Swaps in a minibinder against a YybH family protein

The surface this binder covers, on a YybH family protein from an unclassified Thioalkalivibrio, is made of several strands, parts of neighbouring helices and the loops around them. It mixes hydrophobic side chains with charged ones and glycines.

The target sequence is MATFPSPQSAEAAFYEAFQAGDPQGMREVWHDSDECVCIHPGGERLQGTDVILESWDDILPGMRGVVVHRTQVTAIPGDDLVLHVLRENLYVHGERRGVMLATNGYRQVGDSWRMVLHHASPDPEPAPEWPTGGMH

The starting binder, a helical design of 82 residues, is MTERERFLEARREVLEALEALRADVGSLEVARRFVAAYRRFQEVVRETPSPRNLEEGRKVFRRLGKNGILVPIAFYIVWEAQ

This is the structural model for those sequences.
Amino acid sequence: MATFPSPQSAEAAFYEAFQAGDPQGMREVWHDSDECVCIHPGGERLQGTDVILESWDDILPGMRGVVVHRTQVTAIPGDDLVLHVLRENLYVHGERRGVMLATNGYRQVGDSWRMVLHHASPDPEPAPEWPTGGMH
Amino acid sequence: MTERERFLEARREVLEALEALRADVGSLEVARRFVAAYRRFQEVVRETPSPRNLEEGRKVFRRLGKNGILVPIAFYIVWEAQ
């Protein structure tokens, strides 16, 4: 079982599993707790790790080929719970095809940080934050 | 065509379009099909509000919401192309 020494490393692992369509990687990032919450864009509130991971099993096959660039990351610090608020810029075949506003929560569980919250919603007004001339 | 038959046809179309979307994310043609089928299903559920159709419609919208960002991507693609 992987160990994530910081909230940033847990977040990187979450988005890596997301982009790779990797259900095993997704399971390793989530805390195993009935208090975990996930709200997919336009979706209902899912509570508990089993229900959440079942939803990711449904979603992840379609995510292969989607690249996520995170921008405007705001960290709200805490001792054993940290929140990140950010924009997910979604690219398919090199074109931006969506922007989500996300709140991600990470709890320290022993020596590892693990996800306990993912809440994402479509950005109603895509901001021109990403330079249109490059992808470096 | 009965109200029930209209409901079932619209449900089949949106679920088939969803599967096409899951197989080919980012395609304008697939996104247009999905958005049209989604909007049609919304209309049909409103037009055929039997208790059975409403309950089954709720299940379909719940299933669509469990597809994460795929549905928002389809709407975004269609919005940009207009």

Every structure and outcome here comes from a prediction model, and nothing about binding has been measured. Each step makes one or more swaps in the binder and is compared with the current lead, which is initially the starting design.

The first step is I77→K, in the binder's third helix. The starting design cannot be placed reliably on the target, so I77 has no known partners. The variant ranks lower. It cannot be placed either, which leaves no contacts to explain the drop.

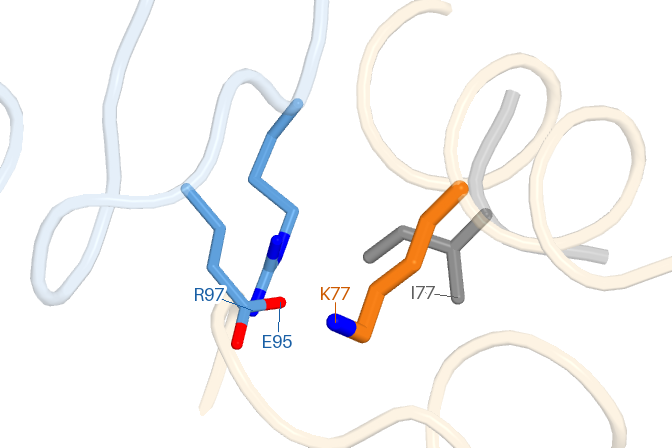
I77→K near target E95 and R97, with the old side chain in gray, the new one in orange and target residues in blue. Throughout, dashed lines are the polar contacts of just the one model drawn; the discussion ignores those that don't recur across predictions.

I73→T puts a smaller, polar side chain one turn earlier, again at a position with no established contacts. This ranks lower, and its placement remains uncertain. Losing hydrophobic surface may be the cost, but there is no dependable interface to check that against.

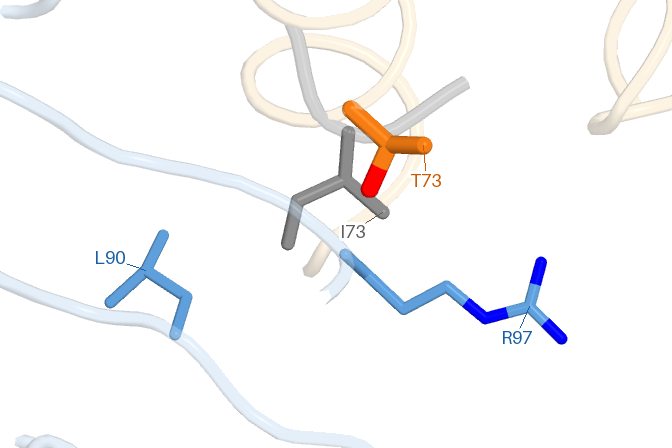
I73→T with target L90 and R97.

W79→R exchanges a large aromatic near the end of the same helix, whose partners are likewise unknown, for a flexible, charged residue. The design ranks higher and becomes the current lead. It now has a defined position on the target, although R79 only grazes target P124 and P126. So little contact suggests that removing the tryptophan may matter more than adding the arginine.

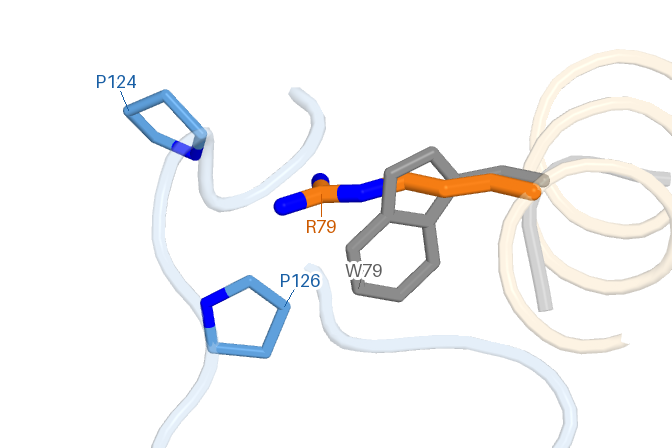
W79→R with target P124 and P126.

Y76→E replaces a tyrosine that hydrogen-bonds to target R96 and lies against R97, G98 and P126. The result ranks lower, and the model can no longer place the binder with assurance. An acid might seem a good match for nearby arginines, but the ring probably supplies a flat contact over the glycine and proline that glutamate cannot.

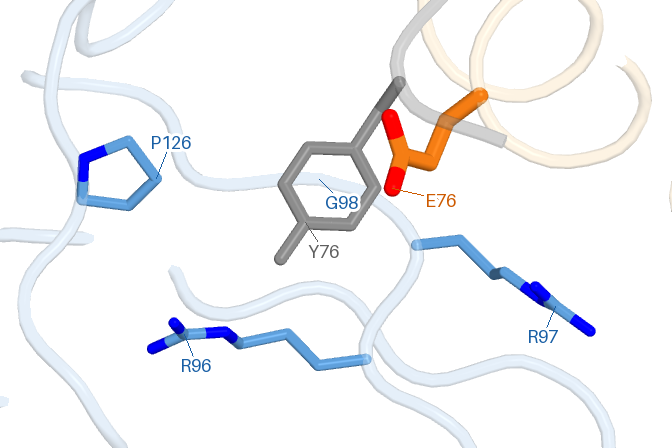
Y76→E with target R96, R97, G98 and P126.

G65→Q adds a side chain where the binder's third helix skims the target loop from H40 to G43. The ranking is about the same, and the swap is not kept. Q65 rests on target G43 and the binder shifts. Its I69 gains contact with target P41, while its R62 and I73 lose packing against target E44 and R97 respectively. The gains and losses appear to cancel.

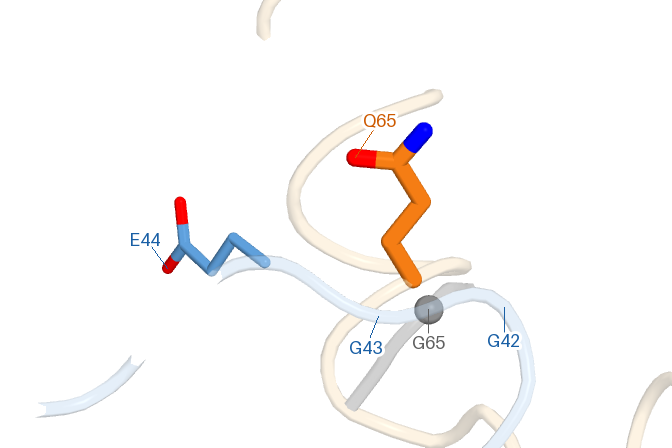
G65→Q with target G42, G43 and E44.

G26→Q changes a binder loop glycine that lightly brushes target V92 and R97. It ranks far lower, with no reliable placement. Glycine allows backbone angles and close approaches that other residues do not, and either could be needed here, though such faint contacts do not settle the cause.

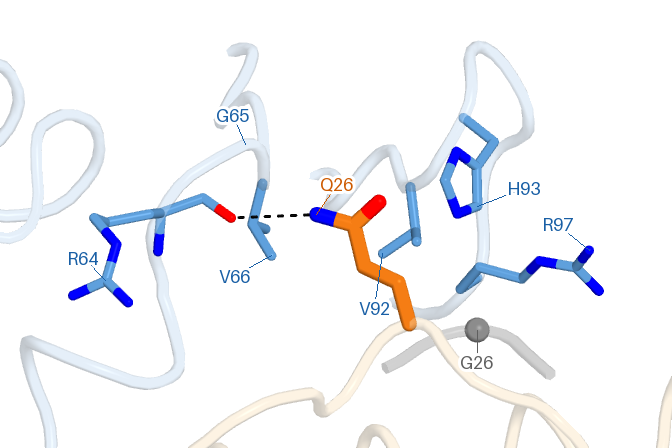
G26→Q with target R64, V66, V92, H93 and R97.

R62→Y replaces a third-helix arginine that lies against target E44 and forms a salt bridge with it. The variant ranks far lower and has no settled position on the target. Either the lost charge pair or the rigid ring could be responsible, and this swap alone cannot distinguish them.

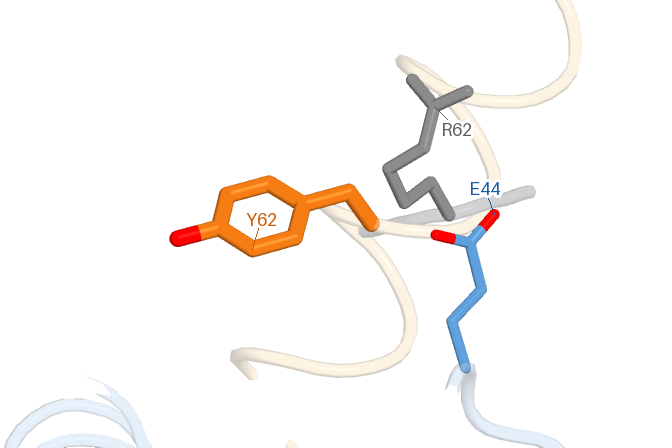
R62→Y with target E44.

R62→N puts a short, neutral amide in place of the same arginine and its bridge to target E44. This time the ranking holds level, and the current lead keeps R62. N62 makes only a glancing contact with E44, so the salt bridge looks dispensable. The tyrosine's trouble more likely came from fitting its ring into this version of the interface.

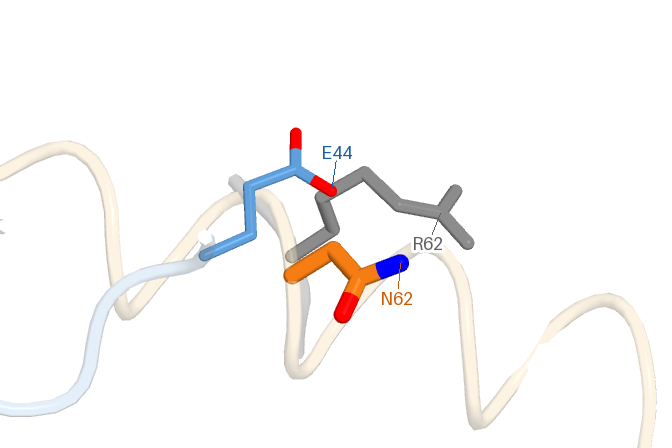
R62→N with target E44.

I73→Y enlarges a residue that sits against target L90 and R97. It ranks far lower, and the predicted arrangement becomes unreliable. Taken with the threonine result, this suggests a site suited to a medium-sized aliphatic side chain, with little room for a ring.

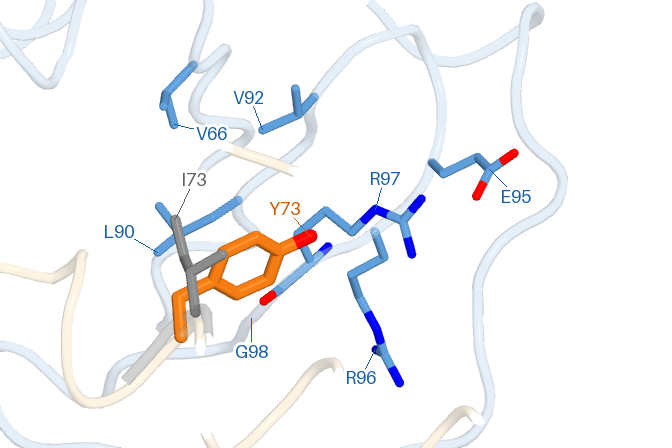
I73→Y, with the variant laid onto the earlier design's pose, among target residues including V66, L90, V92 and R97.

V25→M lengthens a binder loop residue that contacts target V92. The ranking hardly changes, and the valine stays. M25 reaches target V66 as well as V92, but the binder's L70 loses its contact with target G62, which may offset the added reach.

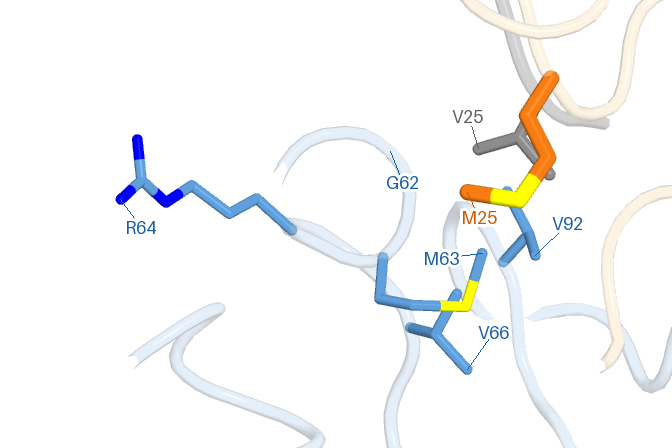
V25→M with target G62, M63, R64, V66 and V92.

G65→F/I73→Y introduces two aromatics, one at the glycine skimming target H40 to G43 and one at the isoleucine against target L90 and R97. The pair ranks far lower and cannot be placed dependably. I73→Y did the same alone, so all this shows about F65 is that it does not rescue the design.

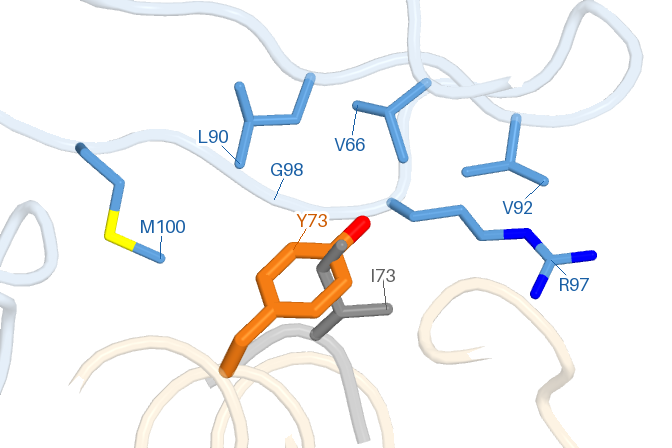
I73→Y with target V66, L90, V92, R97, G98 and M100.

V25→F/I73→F puts rings in place of the valine touching target V92 and the isoleucine touching target L90 and R97. Again the design ranks far lower, without a trustworthy position. Neither swap is isolated, but the result fits the idea that ring bulk at binder position 73 is a problem even without a hydroxyl.

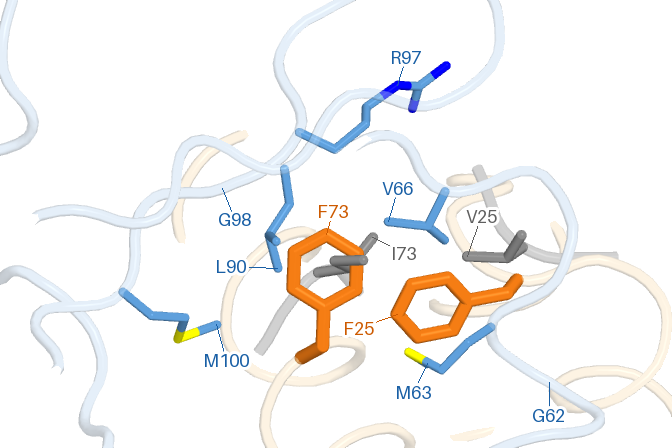
V25→F/I73→F with target residues including G62, M63, V66, L90 and R97.

K66→R/P72→W changes two residues of the third helix. The lysine makes only slight contact with target I59, and the proline sits against target P41, M100 and P122. Together the swaps rank higher, and both enter the current lead. R66 lies along target L46 and S55, while W72 contacts target P41 and P122 and hydrogen-bonds to the P41 backbone.

The surroundings adjust too. The binder's R22 meets target D58, its I69 moves from target L90 and M100 to P41 and W56, and its I73 loses contact with target R97. Tryptophan offers a broad face to prolines, and removing a proline may steady the helix, but the arginine also adds contact, so the credit cannot be divided.

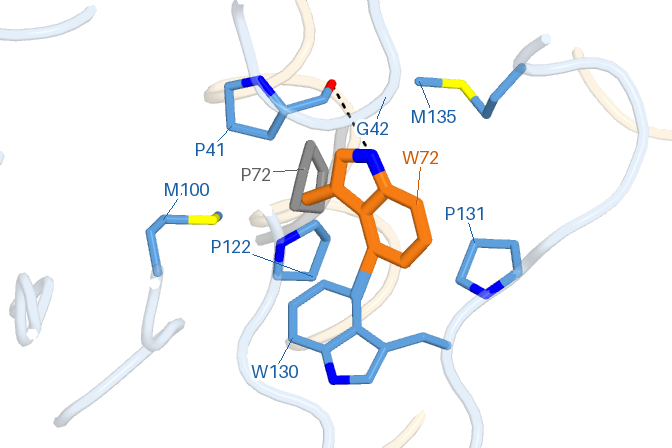
P72→W with target residues including P41, M100, P122 and W130.

Q42→R alters a residue in the binder's second helix that has no consistent contact with the target. The design ranks about level and is set aside. R42 just reaches target T132, probably too peripheral a contact to matter.

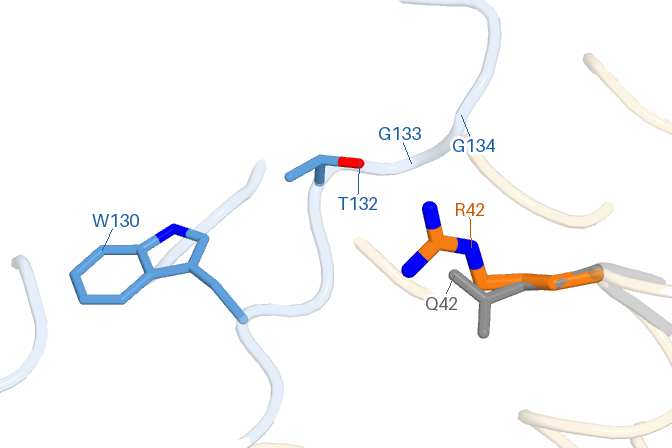
Q42→R with target W130, T132, G133 and G134.

R62→Y returns, now alongside R66 and W72, with the arginine still bridging to target E44. Here the ranking is essentially unchanged, and R62 is retained. Y62 settles against target L46, and the binder's R66 forms a salt bridge with target D58. The binder's I69 trades target W56 for L90. A swap that was very costly earlier is now tolerated, perhaps because the revised interface can absorb a local rearrangement.

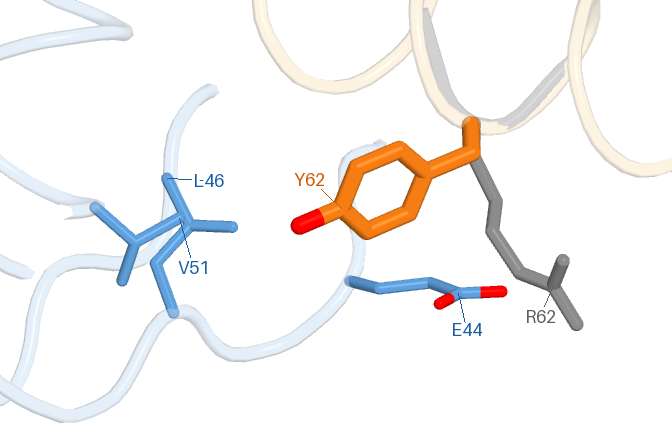
R62→Y with target E44, L46 and V51.

V25→S/R79→H replaces a valine now in only light contact with target G62, V66, V92 and H93, and an arginine that no longer has a steady partner. The pair ranks alongside the current lead and is not adopted. S25 hydrogen-bonds to the backbone of target G62, while H79 finds no lasting contact. The binder's R22 also gains a backbone hydrogen bond with target G62, and its F61 meets target M135. Why these additions bring no gain is not evident from the contacts.

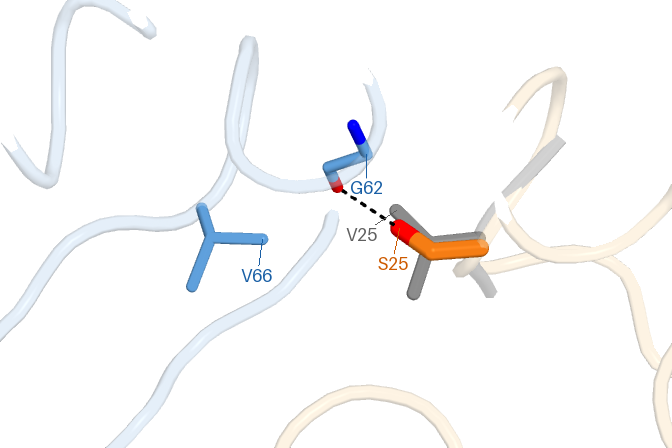
V25→S with target G62 and V66.

Y38→N/R79→N changes residues in the second and third helices, neither in regular contact with the target. The ranking again stays about where it was, and neither swap carries forward. N38 remains without a partner, and N79 merely brushes target P128. With histidine and asparagine both tolerated in paired swaps, arginine itself seems unnecessary at binder position 79.

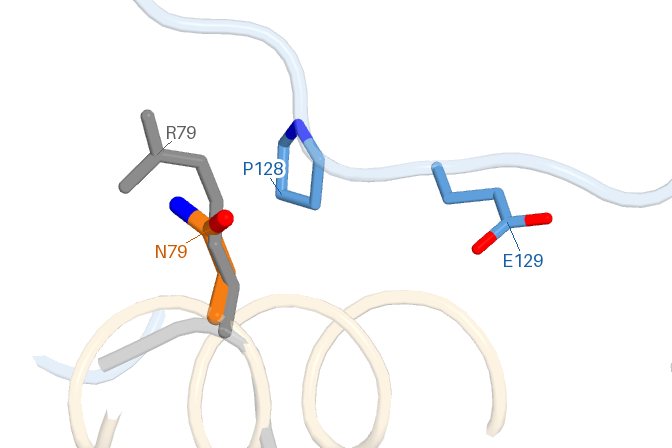
R79→N with target P128 and E129.

I69→Y enlarges a third-helix residue lying against target F18, P41, W56 and M63. The design ranks far higher and becomes the current lead. Y69 keeps F18, P41 and M63, leaves W56, and extends to target I59, E88, L90 and M100. It also hydrogen-bonds to target E88 and H118. The likely explanation is a pocket with hydrophobic walls and polar groups deeper in, which suits a ring tipped with a hydroxyl. Elsewhere, the binder's V25 closes on target V92, and its R63 and N67 engage target D58 through a salt bridge and a hydrogen bond respectively.

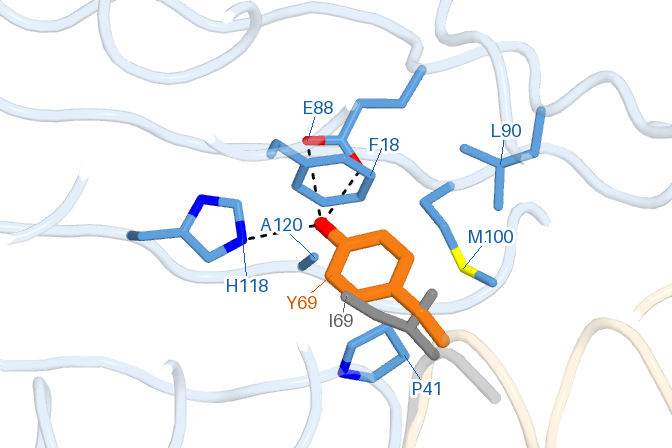
I69→Y with target F18, P41, E88, L90, M100, H118 and A120.

L70→D puts an acid in place of the adjacent leucine, which rests on target I59, G62 and M63. This ranks far lower. D70 only grazes G62 and M63, the binder's R63 and N67 both lose their bonds to target D58, and N67 leaves target I59. A short, charged side chain probably covers this hydrophobic patch poorly, and its loss of contact seems to loosen the neighbouring polar bonds.

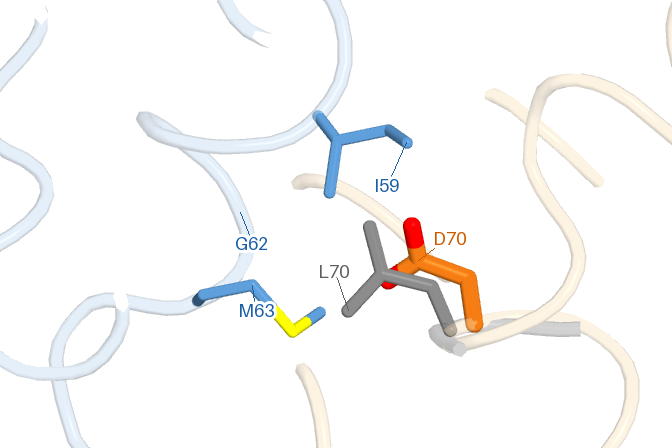
L70→D with target I59, G62 and M63.

The best design overall carries W79→R/K66→R/P72→W/I69→Y. It ranks far higher than the start, and its interface is predicted with confidence.

Its sequence is MTERERFLEARREVLEALEALRADVGSLEVARRFVAAYRRFQEVVRETPSPRNLEEGRKVFRRLGRNGYLVWIAFYIVREAQ

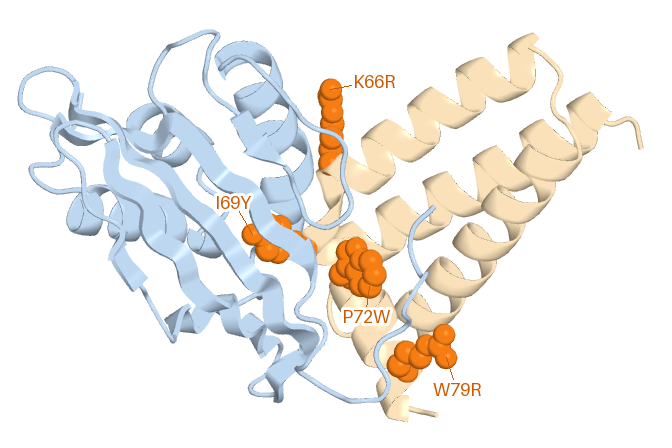
The whole final complex, with the target in pale blue, the binder in pale orange and side chains that differ from the start as orange spheres.

The predictions favor an interface carried by the binder's third helix, with tyrosine at position 69 filling the target pocket and hydrogen-bonding to E88 and H118. Around it, they favor leucine at 70 over target I59, G62 and M63, isoleucine at 73 against target V66, L90, V92 and R97, and tyrosine at 76 across target R97 and G98. Tryptophan at 72, among target P41, M100, P122 and W130, and arginine at 66, along target L46 and S55, are supported as a pair.

At the edge, the binder's R22, R63 and N67 complement target D58 in the model, though none is swapped directly. The salt bridge from binder position 62 to target E44 appears optional, and positions 25, 42 and 79 accept some variety. The predictions argue against acids at binder positions 70 and 76, threonine or a ring at 73, and tryptophan at 79. They also favor keeping the loop glycine at 26 and, on weaker evidence, isoleucine rather than lysine at 77.